# Designing a minibinder for a LysR substrate-binding domain

How can a small protein satisfy a surface that mixes the backbone hydrogen-bonding groups of a strand, greasy helical side chains and scattered charges? That is the problem posed by this site on a LysR substrate-binding domain-containing protein from Rhodospirillales.

Target sequence: MDGLTKGNSDLAVSVFPDVDASIQRIELLRETYSVAMRKAHPAAADFTLARWLAFPHILVSGRGETQTPLDRSLAQRGLHRRVGMVLPSFLMVPPLLLASDMIAMLPSRCLPSNTADDFAVFAPPIPAEGFPLHLAWHNRRRGDAGVQHVATMIRDLLKPE

Starting 91-residue binder: SDELILEISVMGMTFKIPVSEELIKEAKKAIHKNPKVVKLIKEDPEKAKILALVMLAREGVFSLYKKGKMSEETYKFLDSLLSEQIKIMLN

Here is the predicted structure of the unmutated complex.
Amino acid sequence: MDGLTKGNSDLAVSVFPDVDASIQRIELLRETYSVAMRKAHPAAADFTLARWLAFPHILVSGRGETQTPLDRSLAQRGLHRRVGMVLPSFLMVPPLLLASDMIAMLPSRCLPSNTADDFAVFAPPIPAEGFPLHLAWHNRRRGDAGVQHVATMIRDLLKPE
Amino acid sequence: SDELILEISVMGMTFKIPVSEELIKEAKKAIHKNPKVVKLIKEDPEKAKILALVMLAREGVFSLYKKGKMSEETYKFLDSLLSEQIKIMLN
Repeated sequence: MDGLTKGNSDLAVSVFPDVDASIQRIELLRETYSVAMRKAHPAAADFTLARWLAFPHILVSGRGETQTPLDRSLAQRGLHRRVGMVLPSFLMVPPLLLASDMIAMLPSRCLPSNTADDFAVFAPPIPAEGFPLHLAWHNRRRGDAGVQHVATMIRDLLKPE
Repeated sequence: SDELILEISVMGMTFKIPVSEELIKEAKKAIHKNPKVVKLIKEDPEKAKILALVMLAREGVFSLYKKGKMSEETYKFLDSLLSEQIKIMLN
């Protein structure tokens, strides 16, 4: 967001929870969350809310925060999770799950297509809102044919040439 | 050839990469060359969109390296990280 406003970038792909009219955007997809752990994890045999909370969690926070919207949702229900590790990105989560008894909640499409080989995967045991991923550019660029062309090509990335 | 700067946030990481028609065409070529990716496009097009963005980021990282704007050590680390994620998403 800030990079688009200050002109440090021409386009952005990200989650934009609240944007003003200064940002043009298109939705690329809507992501959901999954709970993941190593395949033979003790909680996987009979997955419940209680068993999910019985183990330390990996938290992904790009800013180093130790509390997330999930932690706030848990607190509203009178619940708490232990945080075993905080990471800056979801890219590091899968190998750390395989090497530990930690549990993570991560975007569903970050997991392998064949999850049964390495991971036990479940729907979140409490409601967890999905999020849209957008392609965005600043409104001052709406007359810029170059930005519009590149935005279209990114939107159509899966279309063959 | 005017390059634009794309800030792409995928997998919880943020990359600033140069983008142009040429770079995007290279990413599209890599996408459609891989039979597993083509299969994923049909079976789960929304997951394929995320994967394609990871593949675009990898092309951008390679572009920065070729232009001398990234050390070989950094390039090998980022390319290995992005390539492993692509493998995980396809498996």

The binder's first strand pairs with target residues Asp10 to Val13, while its helices rest against target Met153, Leu157, Leu158 and Arg109. All structures and binding effects here are computed, and only experiments could confirm them. Each design makes substitutions in the baseline, the best binder so far, and is compared with it.

1. What do H32F in helix 1 and E84S in helix 4 do? Computed binding is about the same, so the baseline stays. His32 hydrogen-bonds to the backbone of target Leu158. Phenylalanine cannot, but packs against that residue while still touching target Lys159 and Pro160, perhaps an even trade. Position 84 makes no steady contact either way.

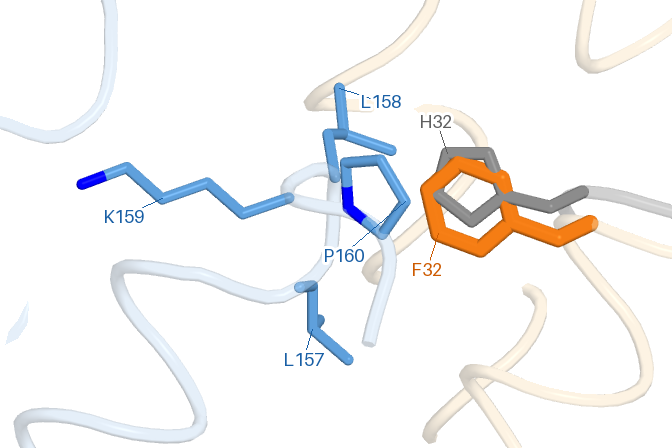
H32F beside target Leu157 to Pro160, with the old side chain gray, the new one orange and target residues blue. Each close-up shows one of several predicted models, with close polar atoms joined by dashes; the text follows the consensus of the predictions, so the two can differ.

2. How does the binder fare with D44N in a loop and M89E in helix 4? The modelled interface holds level, and neither is kept. Neutral Asn44 gives up the aspartate's salt bridge to target Arg109, while Glu89 forms one where methionine only grazed it. One charge pair may simply replace the other.

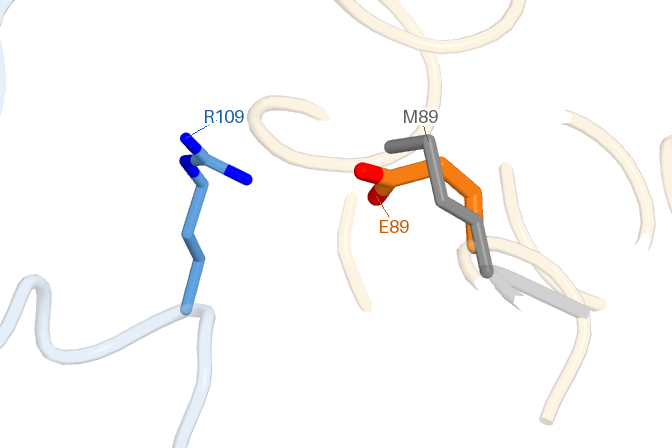
M89E near target Arg109, with the old binder laid onto the new pose.

3. What follows from A48P and I50H, both in helix 3? Computed binding hardly moves, leaving the baseline in place. Pro48 touches target Leu158 as alanine did. His50 stays against target Arg109 but exchanges isoleucine's packing on target Leu29 for a hydrogen bond to target Glu31, so a polar group seems tolerable here.

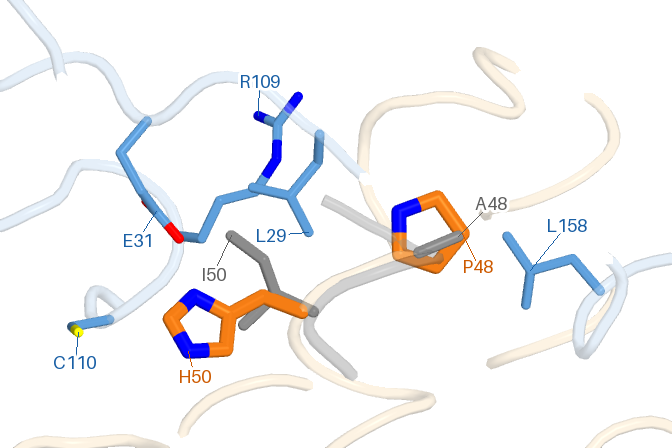
I50H and A48P with target Leu29, Glu31, Arg109 and Leu158.

4. Do E21I and I24L in helix 1 matter? They are expected neither to help nor to hurt, and are dropped. Both positions already touch target Met153. Ile21 adds target His149, and Leu24 adds target Val150 and Ile154, while binder Leu56 loses target Leu157. Wider hydrophobic contact brings no evident net gain.

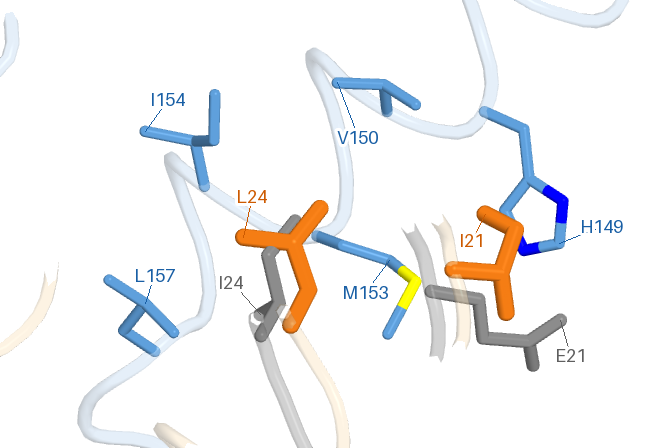
I24L and E21I against target His149, Val150, Met153 and Ile154.

5. What comes of S9D in strand 1, E21D in helix 1 and I41L in helix 2? The modelled interface improves greatly, and this becomes the baseline. Asp9 keeps serine's backbone pairing with target Val13 and packing on target Ser14. The shorter Asp21 adds a hydrogen bond to target His149, while Leu41 withdraws from target Leu158. Elsewhere, binder Met11 gains packing on target Phe90, and binder Leu53 on target Leu158. Better overall seating may explain the gain, but no substitution can be credited alone.

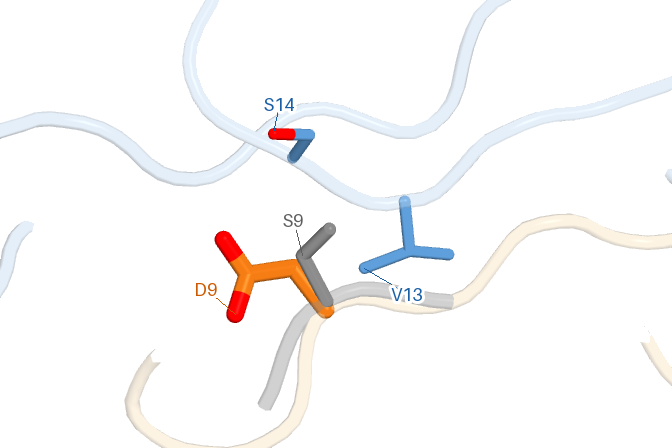
S9D beside target Val13 and Ser14.

6. What about I8V in strand 1, L40H in helix 2 and E46N in helix 3? Computed binding goes down sharply, and the baseline stands. The smaller Val8 nearly loses isoleucine's contact with target Val13, and position 40 remains off the interface. Asn46 still touches target Arg109 and adds target Leu29 and a backbone hydrogen bond with target Arg30. Binder Met11, however, loses its hydrogen bonds to target Ser89 and Phe90, which may outweigh those additions.

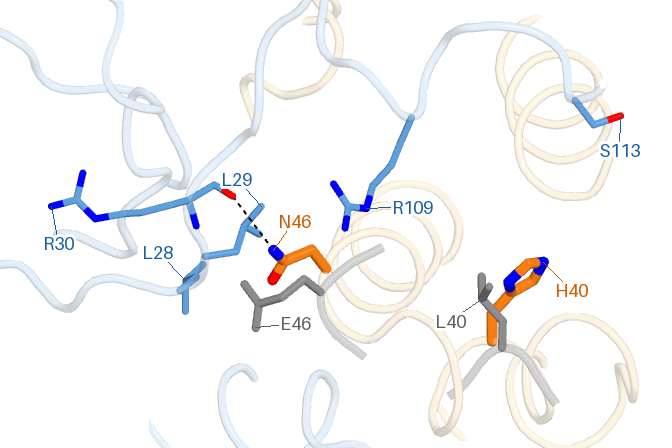
E46N and L40H with target Leu28 to Arg30, Arg109 and Ser113.

7. How do I5M in strand 1 and L53R in helix 3 affect the complex? They are expected to hurt badly and are discarded. Met5 retains the strand's hydrogen bonds but loses packing on target Ser9. Arg53 keeps target Val13 and trades target Leu158 for Leu133. A charge among these nonpolar side chains is the likelier culprit, though it is not tested alone.

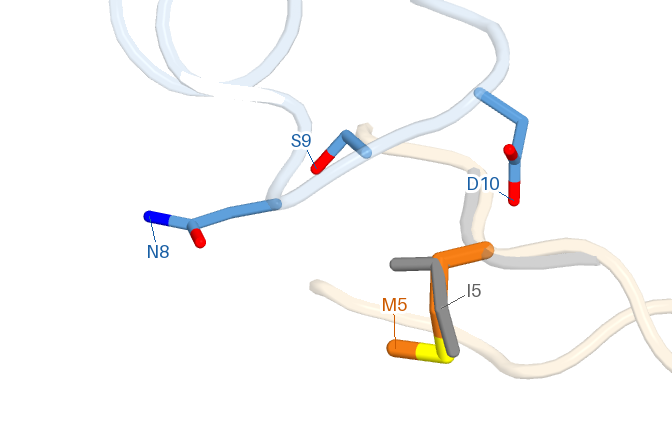
I5M near target Asn8, Ser9 and Asp10.

8. What happens with D9W in strand 1 and G12Y in the following loop? The modelled interface deteriorates severely, so both are rejected. Asp9 lay against target Val13 and Ser14, and Gly12 just brushed target Pro88 and Ser89. The new design cannot be placed with confidence. Large rings may crowd this region, but there are no dependable contacts to show it.

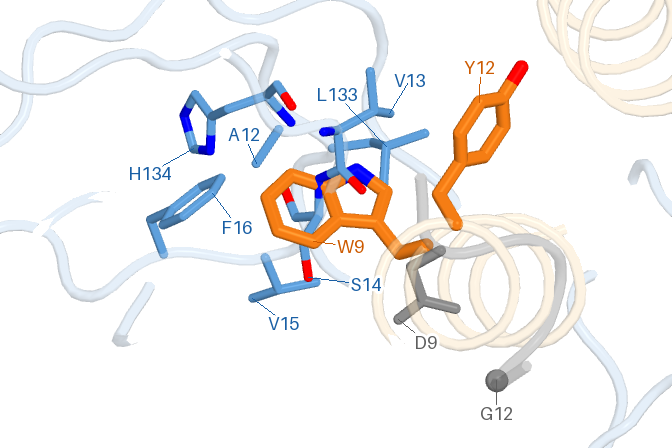
D9W and G12Y laid onto the earlier pose, near target Ala12 to Phe16, Leu133 and His134.

9. What is the effect of D21V in helix 1 with E46W in helix 3? Computed binding drops steeply, and the baseline is retained. Val21 still touches target Met153 but cannot hydrogen-bond to target His149. Trp46 contacts target Leu29 instead of Arg109, the binder shifts, and its Met11 again loses hydrogen bonds. Since isoleucine was tolerated at 21 in design 4, suspicion falls more on the tryptophan.

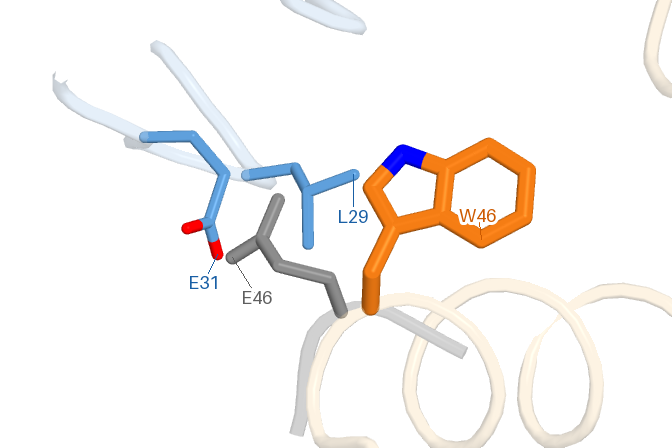
E46W near target Leu29 and Glu31, with the old binder laid onto the new pose.

10. How do M13D and V19I in strand 2 fare alongside L56R in helix 3? Together they are expected to hurt greatly, and none is kept. The binder adopts a different pose. Asp13 loses methionine's packing on target Ser89 and Leu91, Arg56 loses leucine's on target Leu157, and Ile19 leaves target Val150. Charged groups are plausibly poor substitutes at these greasy contacts.

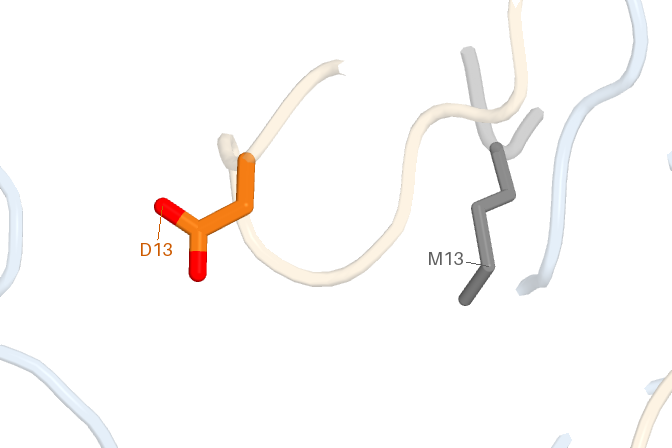
M13D with the old binder laid onto the new pose, where no target residue is near enough to draw.

11. What results from L4N in strand 1, G12W in the loop and K47Y in helix 3? The modelled interface deteriorates markedly, so the baseline remains. Asn4 hydrogen-bonds to target Arg141 but abandons leucine's nonpolar partners, target Val147 and Val150. Trp12 reaches target Phe90, and Tyr47 lacks lysine's hydrogen bond to the backbone of target Leu111. The pose shifts and binder Met11 loses its hydrogen bonds; any of the substitutions could be responsible.

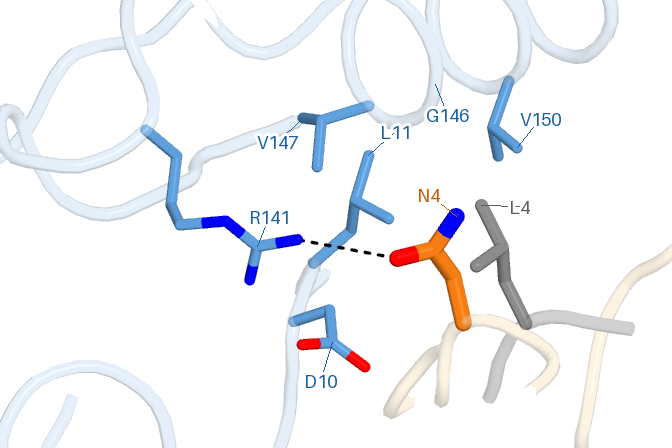
L4N among target Asp10, Leu11, Arg141, Val147 and Val150.

12. Do V10A in strand 1 and M13I in strand 2 make a difference? Computed binding is essentially unchanged, and they are set aside. Both positions lose target Leu91, though Ala10 touches target Leu133 and Ile13 keeps target Ser89. Smaller or reshaped nonpolar side chains appear acceptable here.

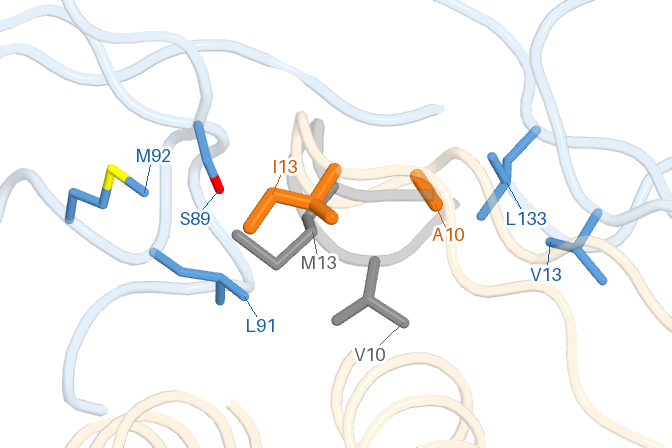
M13I and V10A near target Ser89, Leu91 and Leu133.

13. What does V19I in strand 2 do when paired with K47R in helix 3? The modelled interface stays comparable, and the baseline is unchanged. Ile19 packs on target Val150 as valine did, suggesting that design 10's decline owed more to its charged substitutions. Arg47 keeps lysine's contacts and adds target Ser113 and a hydrogen bond to the backbone of target Ser108, without evident benefit.

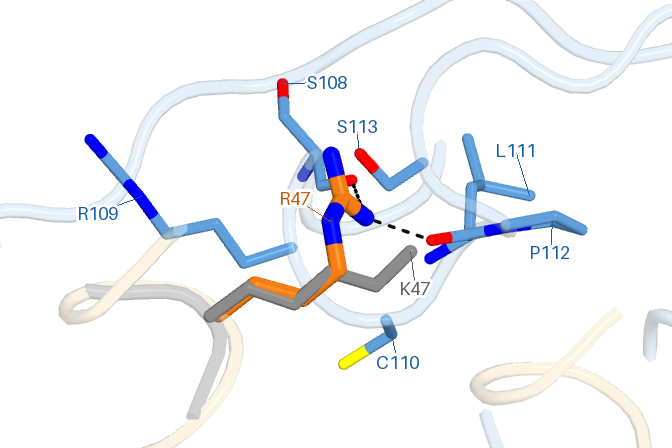
K47R beside target Ser108 to Ser113.

14. Where do D9T in strand 1 and I50V in helix 3 lead? Computed binding goes up clearly, making this the baseline. Thr9 keeps target Val13 and Ser14, Val50 keeps target Leu29 and Arg109, and binder Asn91 gains a hydrogen bond to target Ser113. These largely unchanged contacts explain little. Threonine's preference for strands could contribute, but its effect is not isolated.

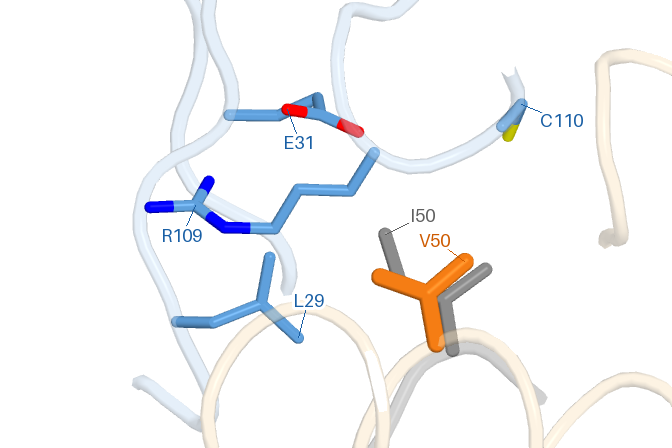
I50V with target Leu29, Glu31, Arg109 and Cys110.

15. What if D21E and L41I restore the original residues in helices 1 and 2, together with K47R? Little change in binding is expected, and the baseline holds. Glu21 loses the hydrogen bond to target His149, Ile41 regains target Leu158, and Arg47 again reaches target Ser108. Unless arginine masks a loss, Asp21 and Leu41 look dispensable, hinting that position 9 mattered in design 5.

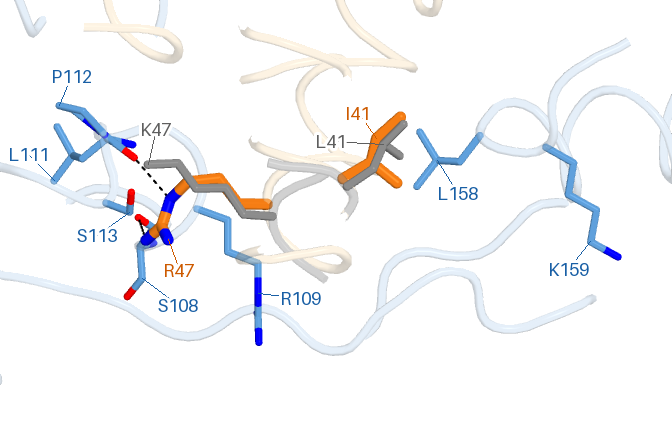
K47R and L41I near target Ser108, Arg109, Leu111 to Ser113, Leu158 and Lys159.

16. How does the binder respond to E46Q and A52D in helix 3 with I88V in helix 4? Computed binding goes down a long way, and all are dropped. Gln46 moves from target Arg109 to Leu29, and Asp52 presses a charge against target Leu158, which alanine scarcely touched. Val88 loses most of isoleucine's packing on target Pro94, Leu111 and Pro112. Each could be costly, and binder Met11 also loses its hydrogen bonds.

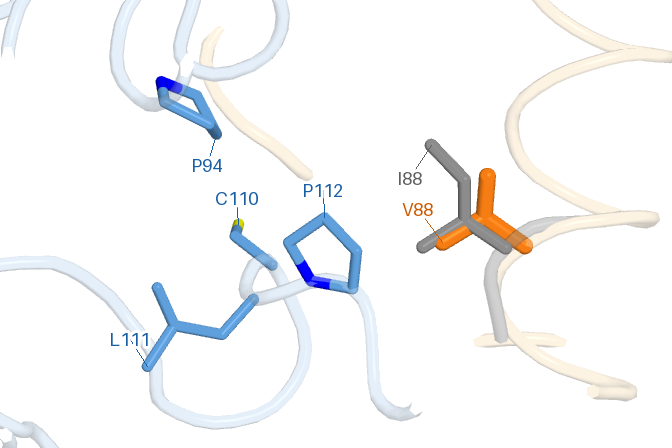
I88V near target Pro94 and Cys110 to Pro112.

17. What do L6I and I8Y in strand 1 bring? The modelled interface deteriorates drastically, and the baseline stays. Leu6 packed on target Leu11, Ala12 and Ile154, and Ile8 on target Val13. No reliable pose emerges after the substitutions. Altered branching or tyrosine's bulk may disrupt this packing, but neither can be singled out.

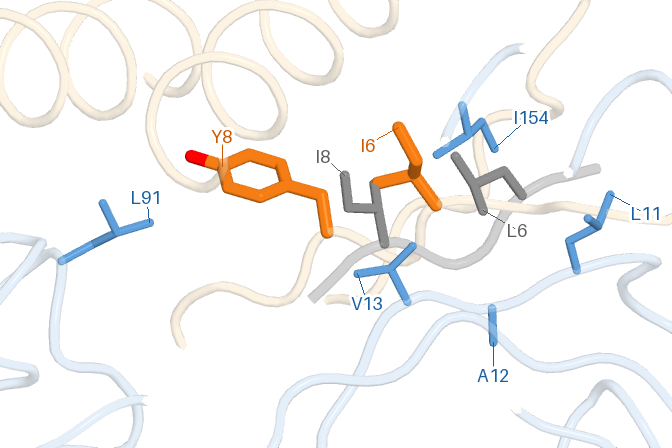
L6I and I8Y laid onto the earlier pose, near target Leu11 to Val13, Leu91 and Ile154.

The best binder is design 14, which carries S9T, E21D, I41L and I50V. Its interface is confidently predicted, and its computed binding is far above that of the start.

Final sequence: SDELILEITVMGMTFKIPVSDELIKEAKKAIHKNPKVVKLLKEDPEKAKVLALVMLAREGVFSLYKKGKMSEETYKFLDSLLSEQIKIMLN

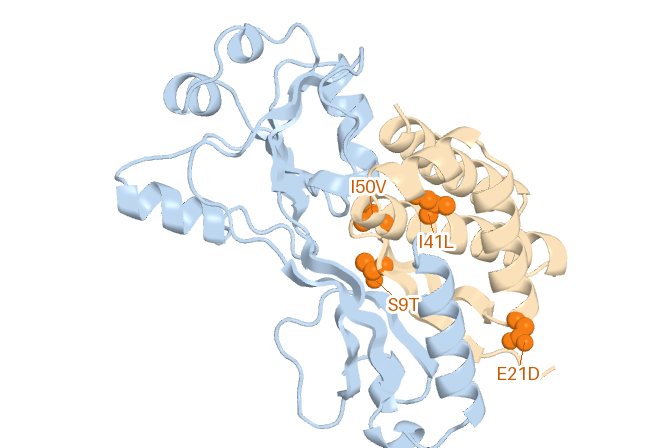
The final complex, with the target pale blue, the binder pale orange and side chains that differ from the start as orange spheres.

What does this target want? The predictions favor a binder strand paired with target Asp10 to Val13, carrying nonpolar Leu4, Leu6 and Ile8 and a compact polar residue such as threonine at 9. They also favor keeping binder Met11 hydrogen-bonded to target Phe90, a link lost in several poorly scoring designs. Hydrophobic side chains suit binder positions 13, 53, 56 and 88, which cover target Leu91, Leu158, Leu157 and Pro112 respectively. Near target Arg109, the preferred binder residues are glutamate at 46, lysine or arginine at 47 and valine at 50.

The predictions argue against charges at binder positions 13, 52, 53 and 56, and against large aromatics at 8, 9, 12, 46 and 47. Because substitutions always came in groups, these preferences remain inferences.